# Substitutions in a minibinder against a possible regulator protein

The surface covered by the binder ran along a helical stretch near the C-terminus of the target, a possible regulator protein, and spread onto neighbouring strands and loops. The binder, a 63-residue minibinder, met it with two helices, their connecting loop and an N-terminal tail.

Target sequence: MVPAAHKRQADTGEEQSHLAAARATAPDGPREVEGKETMTSTTTLPIAMPAQHRERLLRLAREVSFPPGARLFEEDRPADRFWIVRTGTVVLDIRVPDGRNAAVESLGHGELLGWSWHFPPYRWHQGAEALSPVRAWEFDAKTVLTTCAEHPEFGRAIASWVGQVVADRLQKTRIRLLDLYAPHGSGILP

Starting design: MPPFYRSKDQSLEEFLESQLEYYKEVRRRMLAGEFPKPADPETIAALDRLIKSIEDVLAYLRQ

Predicted structure:
């Protein structure tokens, strides 16, 4: 069930027509690409979701490309869409007080790019930039959220997937902090 | 000290609650000078984004 907080909360508008993406080359086109995903990815879409829900999601996708250096989104802007990386590398960053964007993580094949669209206030928690040429499946966030509301089982699958992505990314950040402030370093952490 | 990894028996909400408490305490101690390494602006910014992310997800899960 979709909470009431998501109605009208997406400031993306309806002009983002991703219905053409439903005709995009779905996973059945590239029949045997699964091997690489099992070697490098932990929360990729094909692994995280039952096939029926994965197919429903991918029917909403359209293919897009980004050149190196393209900014995909900026922190604090409305999170009105998201992507699944097909090829290339995207770097996530944060704005630091001196005005630079500091890299915090890189994402590659099969990974969800952008999760802020799922949670109020639906604004990007980080920025993102293409480090290489990037090909991706793009999704309109409002369309996906509406579909989640119309099909609660799909909504639960999406929420489970996104939740796992968030948890995995928090774990990576915690490991970095342990290198700086581990208990044996200062005795301050429990 | 909260577990570093989410276990299969731990809900996402329970996991995030423990992480939030931990990171807020780390931030407080860092700003209070309780670590040998001085607070550095990039680390504080990363903690702030992390805390904000956890808070937003928890707010959703608690609805």
């Amino acid at each position: 069930m979709v909470p009431a907080a998501h109605k009208r909360q997406a400031d993306t508008g309806e002009e983002q027509s991703h219905l053409a993406a439903a005709r995009a080359t779905a996973p059945d086109g590239p029949r045997e690409v699964e091997g690489k995903e099992t070697m490098t990815s932990t929360t990729t879409l094909p692994i995280a979701m039952p096939a029926q829900h994965r197919e429903r999601l991918l029917r909403l996708a359209r293919e897009v490309s980004f050149p190196p250096g393209a900014r995909l989104f900026e922190e604090d802007r409305p999170a009105d869409r998201f992507w699944i990386v097909r090829t290339g590398t995207v770097v996530l960053d944060i704005r630091v007080p001196d005005g630079r964007n500091a890299a915090v993580e890189s994402l590659g094949h099969g990974e969800l790019l952008g999760w802020s669209w799922h949670f109020p206030p639906y604004r990007w928690h980080q920025g993102a930039e293409a480090l290489s040429p990037v090909r991706a499946w793009e999704f309109d966030a409002k369309t996906v959220l509406t579909t989640c509301a119309e099909h609660p089982e799909f909504g639960r699958a999406i929420a489970s997937w996104v939740g796992q992505v968030v948890a995995d990314r928090l774990q990576k950040t915690r490991i970095r902090l342990l290198d700086l402030y581990a208990p044996h370093g200062s005795g301050i952490l429990p | 000290m909260p577990p570093f990894y989410r276990s299969k028996d731990q809900s996402l909400e329970e996991f995030l609650e423990s992480q939030l408490e931990y990171y807020k305490e780390v931030r407080r101690r860092m700003l209070a000078g309780e670590f040998p390494k001085p607070a550095d602006p990039e680390t504080i910014a990363a903690l702030d984004r992390l805390i904000k992310s956890i808070e937003d997800v928890l707010a959703y899960l608690r609805q």

All structures and binding effects described here were computed estimates and would require confirmation by experiment. Each candidate was made from, and compared with, the working design, the best obtained up to that point. Residues belong to the binder unless attributed to the target.

## F15Y

With F15Y, the predicted affinity of the binder for the target rose. This first-helix residue lay against target A167 both before and after gaining its hydroxyl, so the contacts did not explain the improvement. The candidate became the working design.

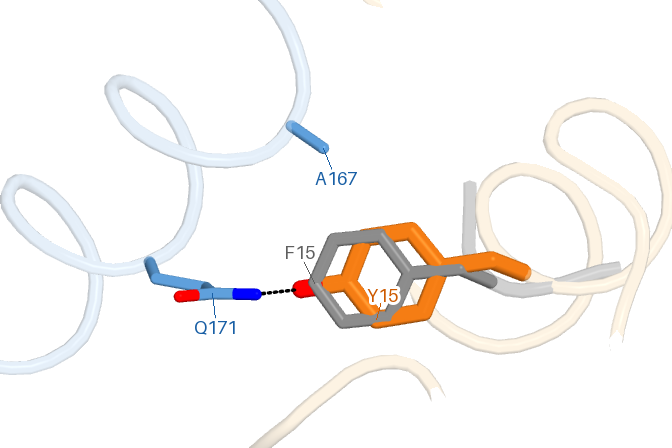
F15Y beside target A167 and Q171, with the old side chain gray, the new one orange and target residues blue. In every panel, a dashed line is a polar contact in that particular model; the discussion ignores those that don't recur across predictions.

## L12M/R49V/Y60H

The L12M/R49V/Y60H candidate showed essentially unchanged predicted binding and was not retained. In the second helix, V49 gave up arginine's salt bridge to target E75 and hydrogen bond to the target R95 backbone, but kept target I94 and reached target H125 and Q126. M12 only grazed target G163, and H60 lost target H118. New packing may have offset these losses.

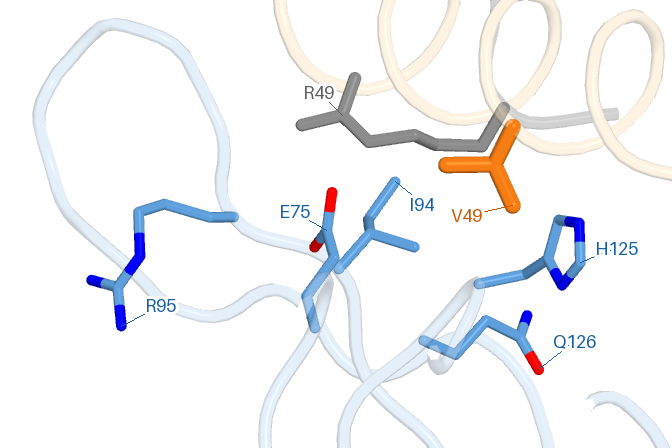
R49V among target E75, I94, R95, H125 and Q126.

## E42Q/D56Q/V57T

Had E42Q/D56Q/V57T been adopted, a far better predicted binder would have been given up. The candidate could not be placed reliably on the target. Previously, these second-helix residues had supplied a salt bridge to target R100 (E42), a hydrogen bond to target H125 (D56) and nonpolar packing against target W115 and F119 (V57). Removing two charges or putting a hydroxyl beside those rings could have been responsible.

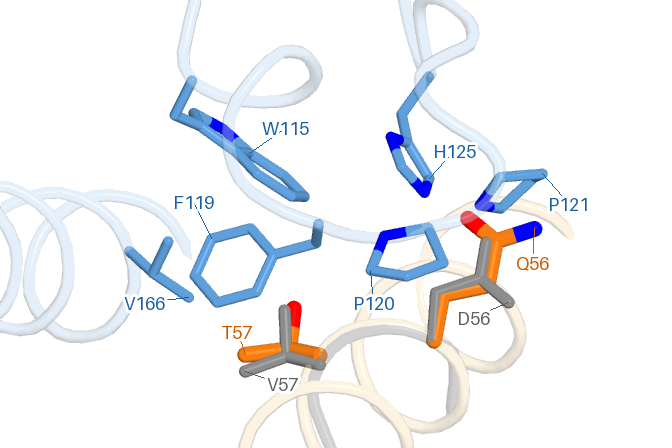
D56Q and V57T, laid onto the working design's pose, near target W115, F119, P121 and H125.

## E42F

As a result of E42F, predicted affinity was lost, and the working design stood. Phenylalanine kept contact with target V96 and A102 and added target I94, V104 and L180, but could not form the salt bridge to target R100. The charge pair was apparently worth more than the broader hydrophobic contact.

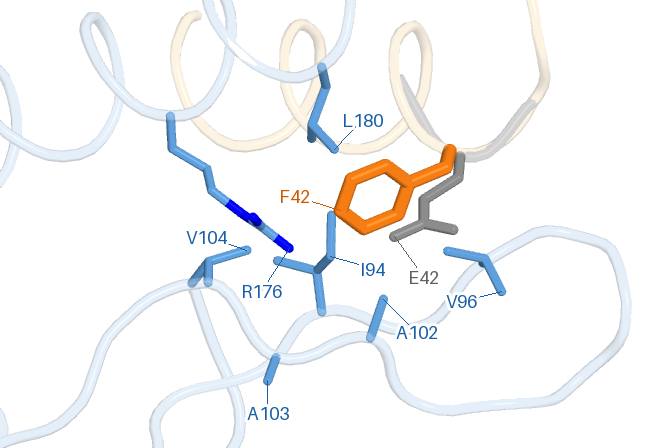
E42F among target I94, V96, A102, V104 and L180.

## Y15Q/L47F/L50W

When Y15Q/L47F/L50W was introduced, modelled binding declined sharply, and the candidate was dropped without a dependable pose. Y15 had rested on target A167, L47 on target L177, and L50 on target L170 and T173. Two bulky rings in the second helix may have crowded the target helix, although losing the ring at position 15 could also have mattered.

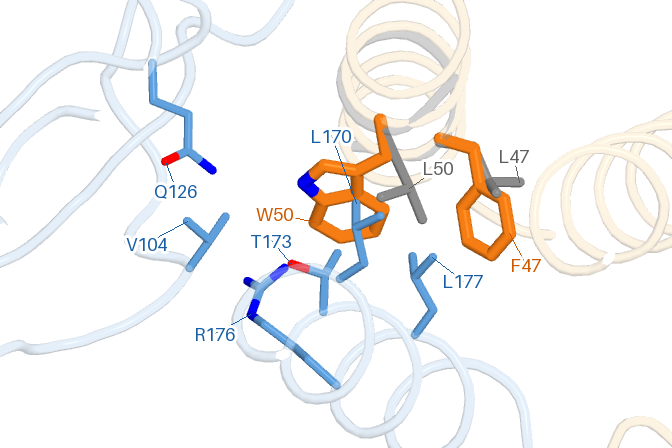
L50W and L47F, laid onto the working design's pose, near target L170, T173 and L177.

## P38F/L47I/Y60E

With P38F/L47I/Y60E, predicted affinity fell steeply, and the binder's placement became uncertain. Y60 had covered target H118, F119 and P120, a cluster of rings probably ill suited to a carboxylate. The discarded candidate also replaced a loop proline near target Y181 and altered the branching against target L177, leaving the cause unresolved.

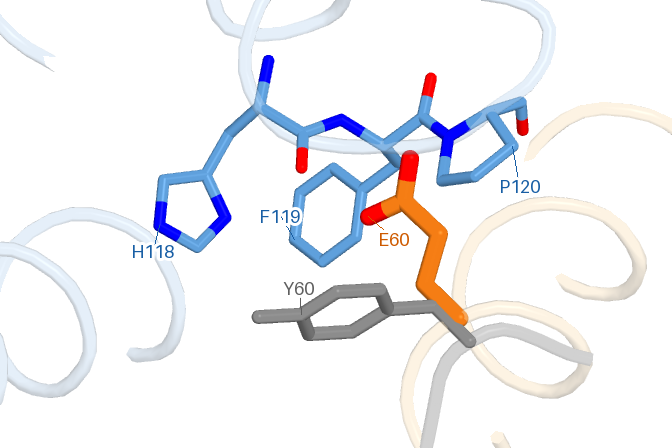
Y60E, laid onto the working design's pose, beside target H118, F119 and P120.

## M1Y/L12R/A46K

The M1Y/L12R/A46K candidate showed greatly reduced predicted binding and was set aside, with no reliable complex to inspect. M1 had only brushed target R174. L12 had sat against target G163, and A46 had lightly touched target I94 and L177, so two positive charges were probably directed at nonpolar surface.

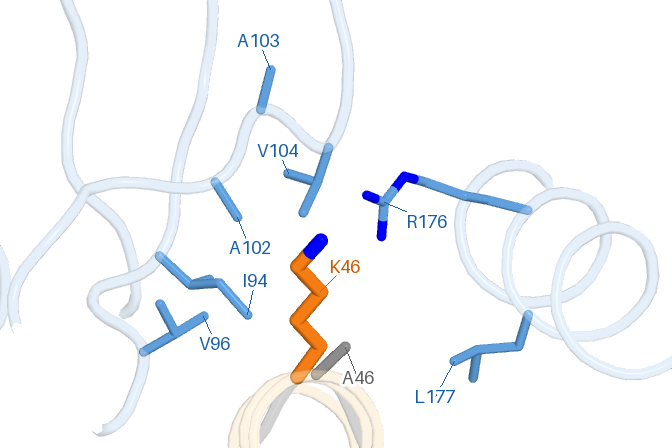
A46K, laid onto the working design's pose, near target I94, V104, R176 and L177.

## L12Q/M30Y/E42L

Had L12Q/M30Y/E42L gone ahead, it would have displaced a much stronger predicted binder. Its binding geometry was uncertain. Leucine could not preserve the salt bridge to target R100, but added polarity against target G163, or a ring replacing M30 against target Y181, may also have contributed.

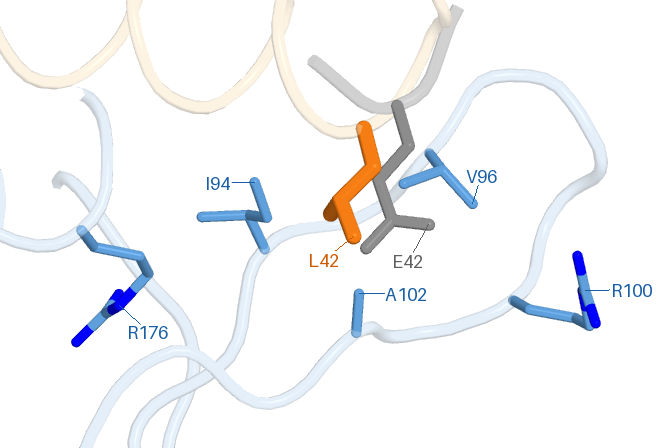
E42L near target V96, R100 and A102.

## L12F

As a result of L12F, computed affinity decreased, and leucine was kept. Both side chains met target G163 from the first helix, and M1 gained contact with target R174. These contacts offered no clear reason for the decline.

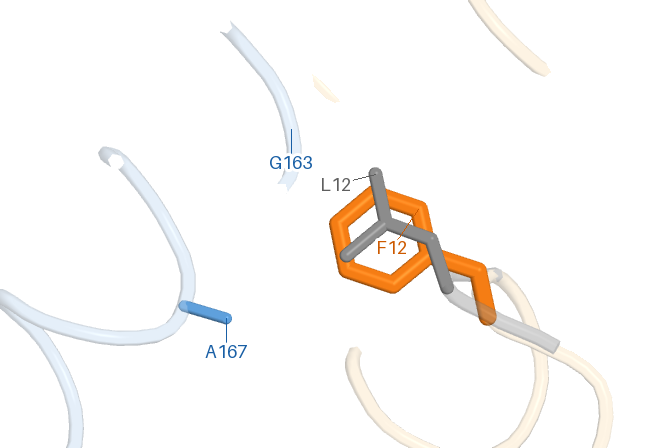
L12F beside target G163 and A167.

## F4L/T43W/A46I

When F4L/T43W/A46I was introduced, predicted binding improved greatly, giving a new working design. In the tail, L4 touched target Q171, R174 and I175, whereas F4 had met only the arginine. In the second helix, W43 exchanged target Y181 for target T173, R176, L177 and L180, while I46 reached target I94 and V104 where alanine had made little contact. Fuller hydrophobic packing was a plausible cause, though no substitution could be credited individually.

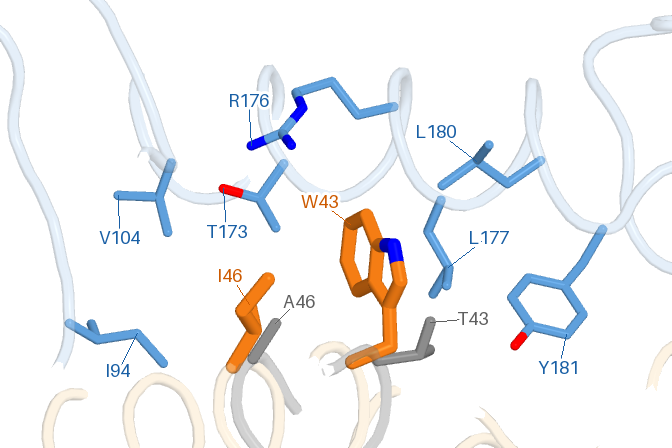
T43W and A46I among target I94, V104, T173, R176, L177, L180 and Y181.

## L12R

With L12R, predicted affinity fell sharply, and the substitution was rejected. Arginine stayed against target G163 and even hydrogen-bonded to its backbone, but Y15 lost target A167 and V57 lost target W115. Accommodating a long, charged side chain seemed to disturb packing along both binder helices.

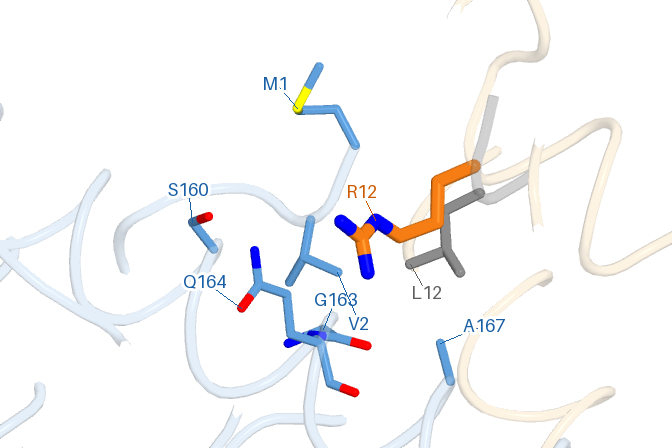
L12R near target S160, G163, Q164 and A167.

## L4V/D40W/I46N

The L4V/D40W/I46N candidate showed much weaker modelled binding, lacked a trustworthy pose and was discarded. Valine may have been too short to span target Q171, R174 and I175. Alternatively, an amide facing target I94 and V104, or a large loop residue near target Y181, may have fitted poorly.

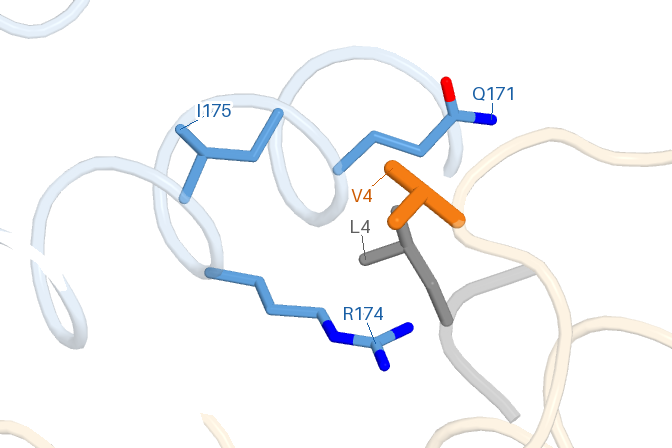
L4V beside target Q171, R174 and I175.

## Q19R/F35H/D56E

Had Q19R/F35H/D56E been accepted, predicted binding would have fallen far below that of the working design. With no credible pose, only the earlier contacts offered clues. Q19R put positive charge near target R174, F35H made a loop contact with target Y181 more polar, and D56E lengthened the hydrogen-bond partner of target H125. Any of these might have been costly.

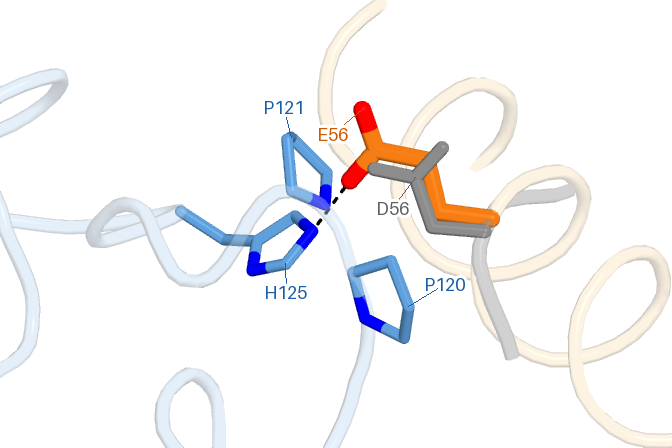
D56E beside target P120, P121 and H125.

## L12F/Y23F/W43T

As a result of L12F/Y23F/W43T, predicted affinity was gained, and all three substitutions were carried forward. In the first helix, F23 gave up tyrosine's hydrogen bonds to the target backbone but packed against target L170, R174 and L177. Y15 and Q19 also gained target L170. T43 returned to target Y181, and F12 remained on target G163.

Tryptophan was therefore dispensable in this setting. Since L12F alone had been unfavourable earlier, it was either offset by its partners or better suited to the new background.

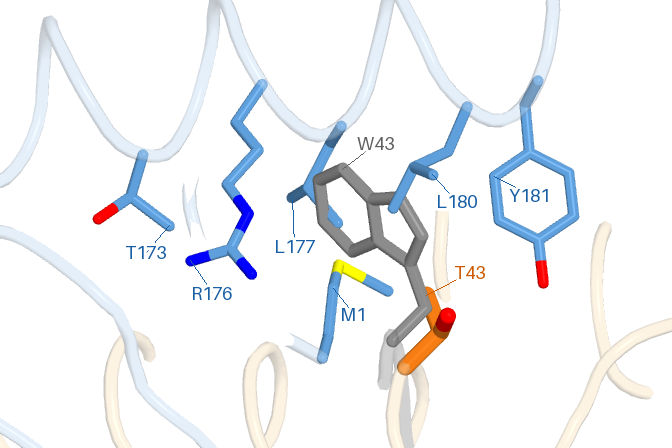
W43T among target T173, R176, L177, L180 and Y181.

## I46Q

When I46Q was introduced, predicted binding held roughly steady, and isoleucine was retained. Glutamine kept target I94, added target V104 and hydrogen-bonded to target R176. Its methylene groups apparently preserved packing while its amide found a partner, which may have repaid the cost of added polarity.

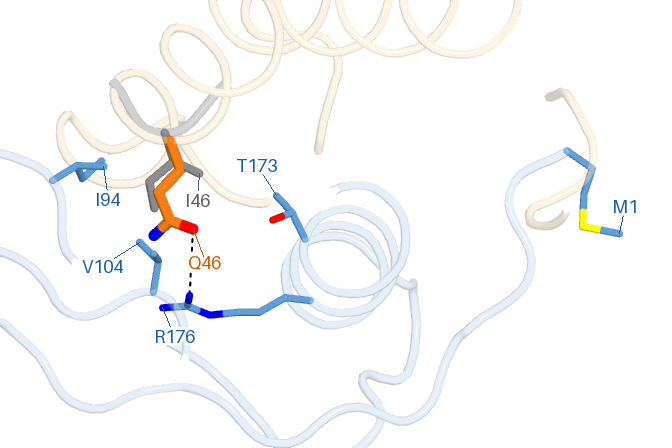
I46Q among target I94, V104, T173 and R176.

## L4M/K37R/R49K

With L4M/K37R/R49K, predicted affinity fell, and the working design was kept. M4 touched the same residues as leucine, and R37 in the connecting loop added target L180. K49 preserved the salt bridge to target E75 but lost the hydrogen bond to the target R95 backbone. That bond had also vanished in the R49V-containing candidate without net penalty, so the contacts left the decline unexplained.

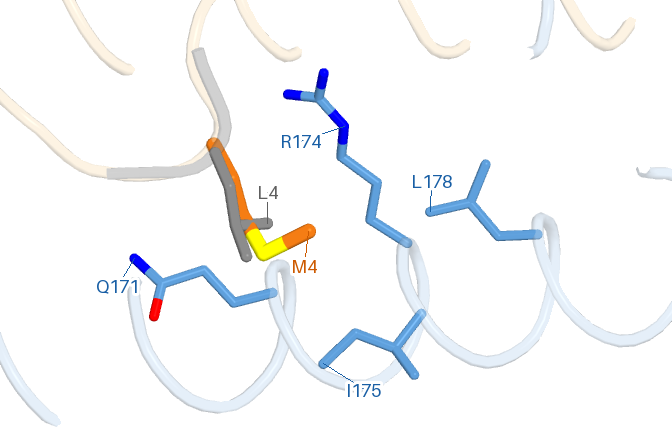
L4M beside target Q171, R174, I175 and L178.

## Y5M/Y22N/I46V

The Y5M/Y22N/I46V candidate showed greatly reduced predicted binding and was not adopted. M5 only skimmed target Q171, where tyrosine had packed. Y22 had spanned target R174 and L189, whereas N22 scarcely reached target L189 and P190. V46 still met target I94, making the lost aromatic contacts the likelier, though unproven, cause.

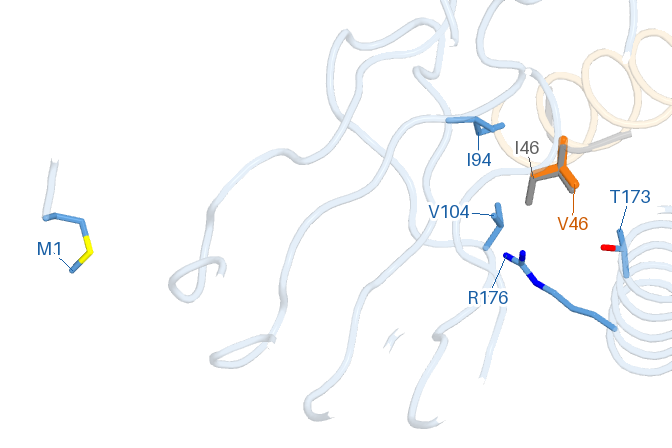
I46V among target I94, V104, T173 and R176.

## F4L/L12F/F15Y/Y23F/A46I

The best design overall carried F4L/L12F/F15Y/Y23F/A46I. It was predicted to bind far better than the starting design, with a confidently modelled interface.

Final design: MPPLYRSKDQSFEEYLESQLEYFKEVRRRMLAGEFPKPADPETIAILDRLIKSIEDVLAYLRQ

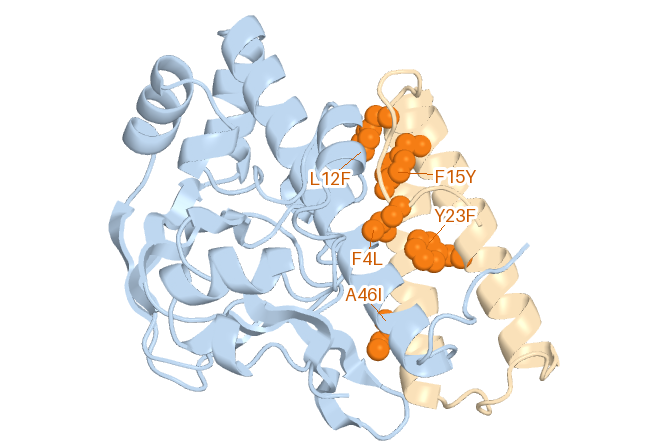
The whole final complex, with the target pale blue, the binder pale orange and side chains differing from the start as orange spheres.

Along the target helix, the predictions favoured nonpolar and aromatic packing: L4, Y5, Y15, Y22 and F23 gathered around target L170, Q171 and R174, while L50 and I54 also covered target L170. M30 and F35 met target Y181, and V57 and Y60 covered the target patch formed by W115, F119 and P120. Among the retained substitutions, only F15Y improved predicted binding alone, so most of these preferences rested on combinations or modelled contacts.

Against the target strands, the predictions favoured glutamate at position 42, paired with target R100, and isoleucine or glutamine at position 46, reaching target I94. The salt bridge from position 49 appeared more replaceable. They disfavoured arginine at position 12 and phenylalanine at position 42. Less certainly, they also argued against removing the tyrosines at positions 5 and 22, enlarging L47 and L50, or altering D56 opposite target H125.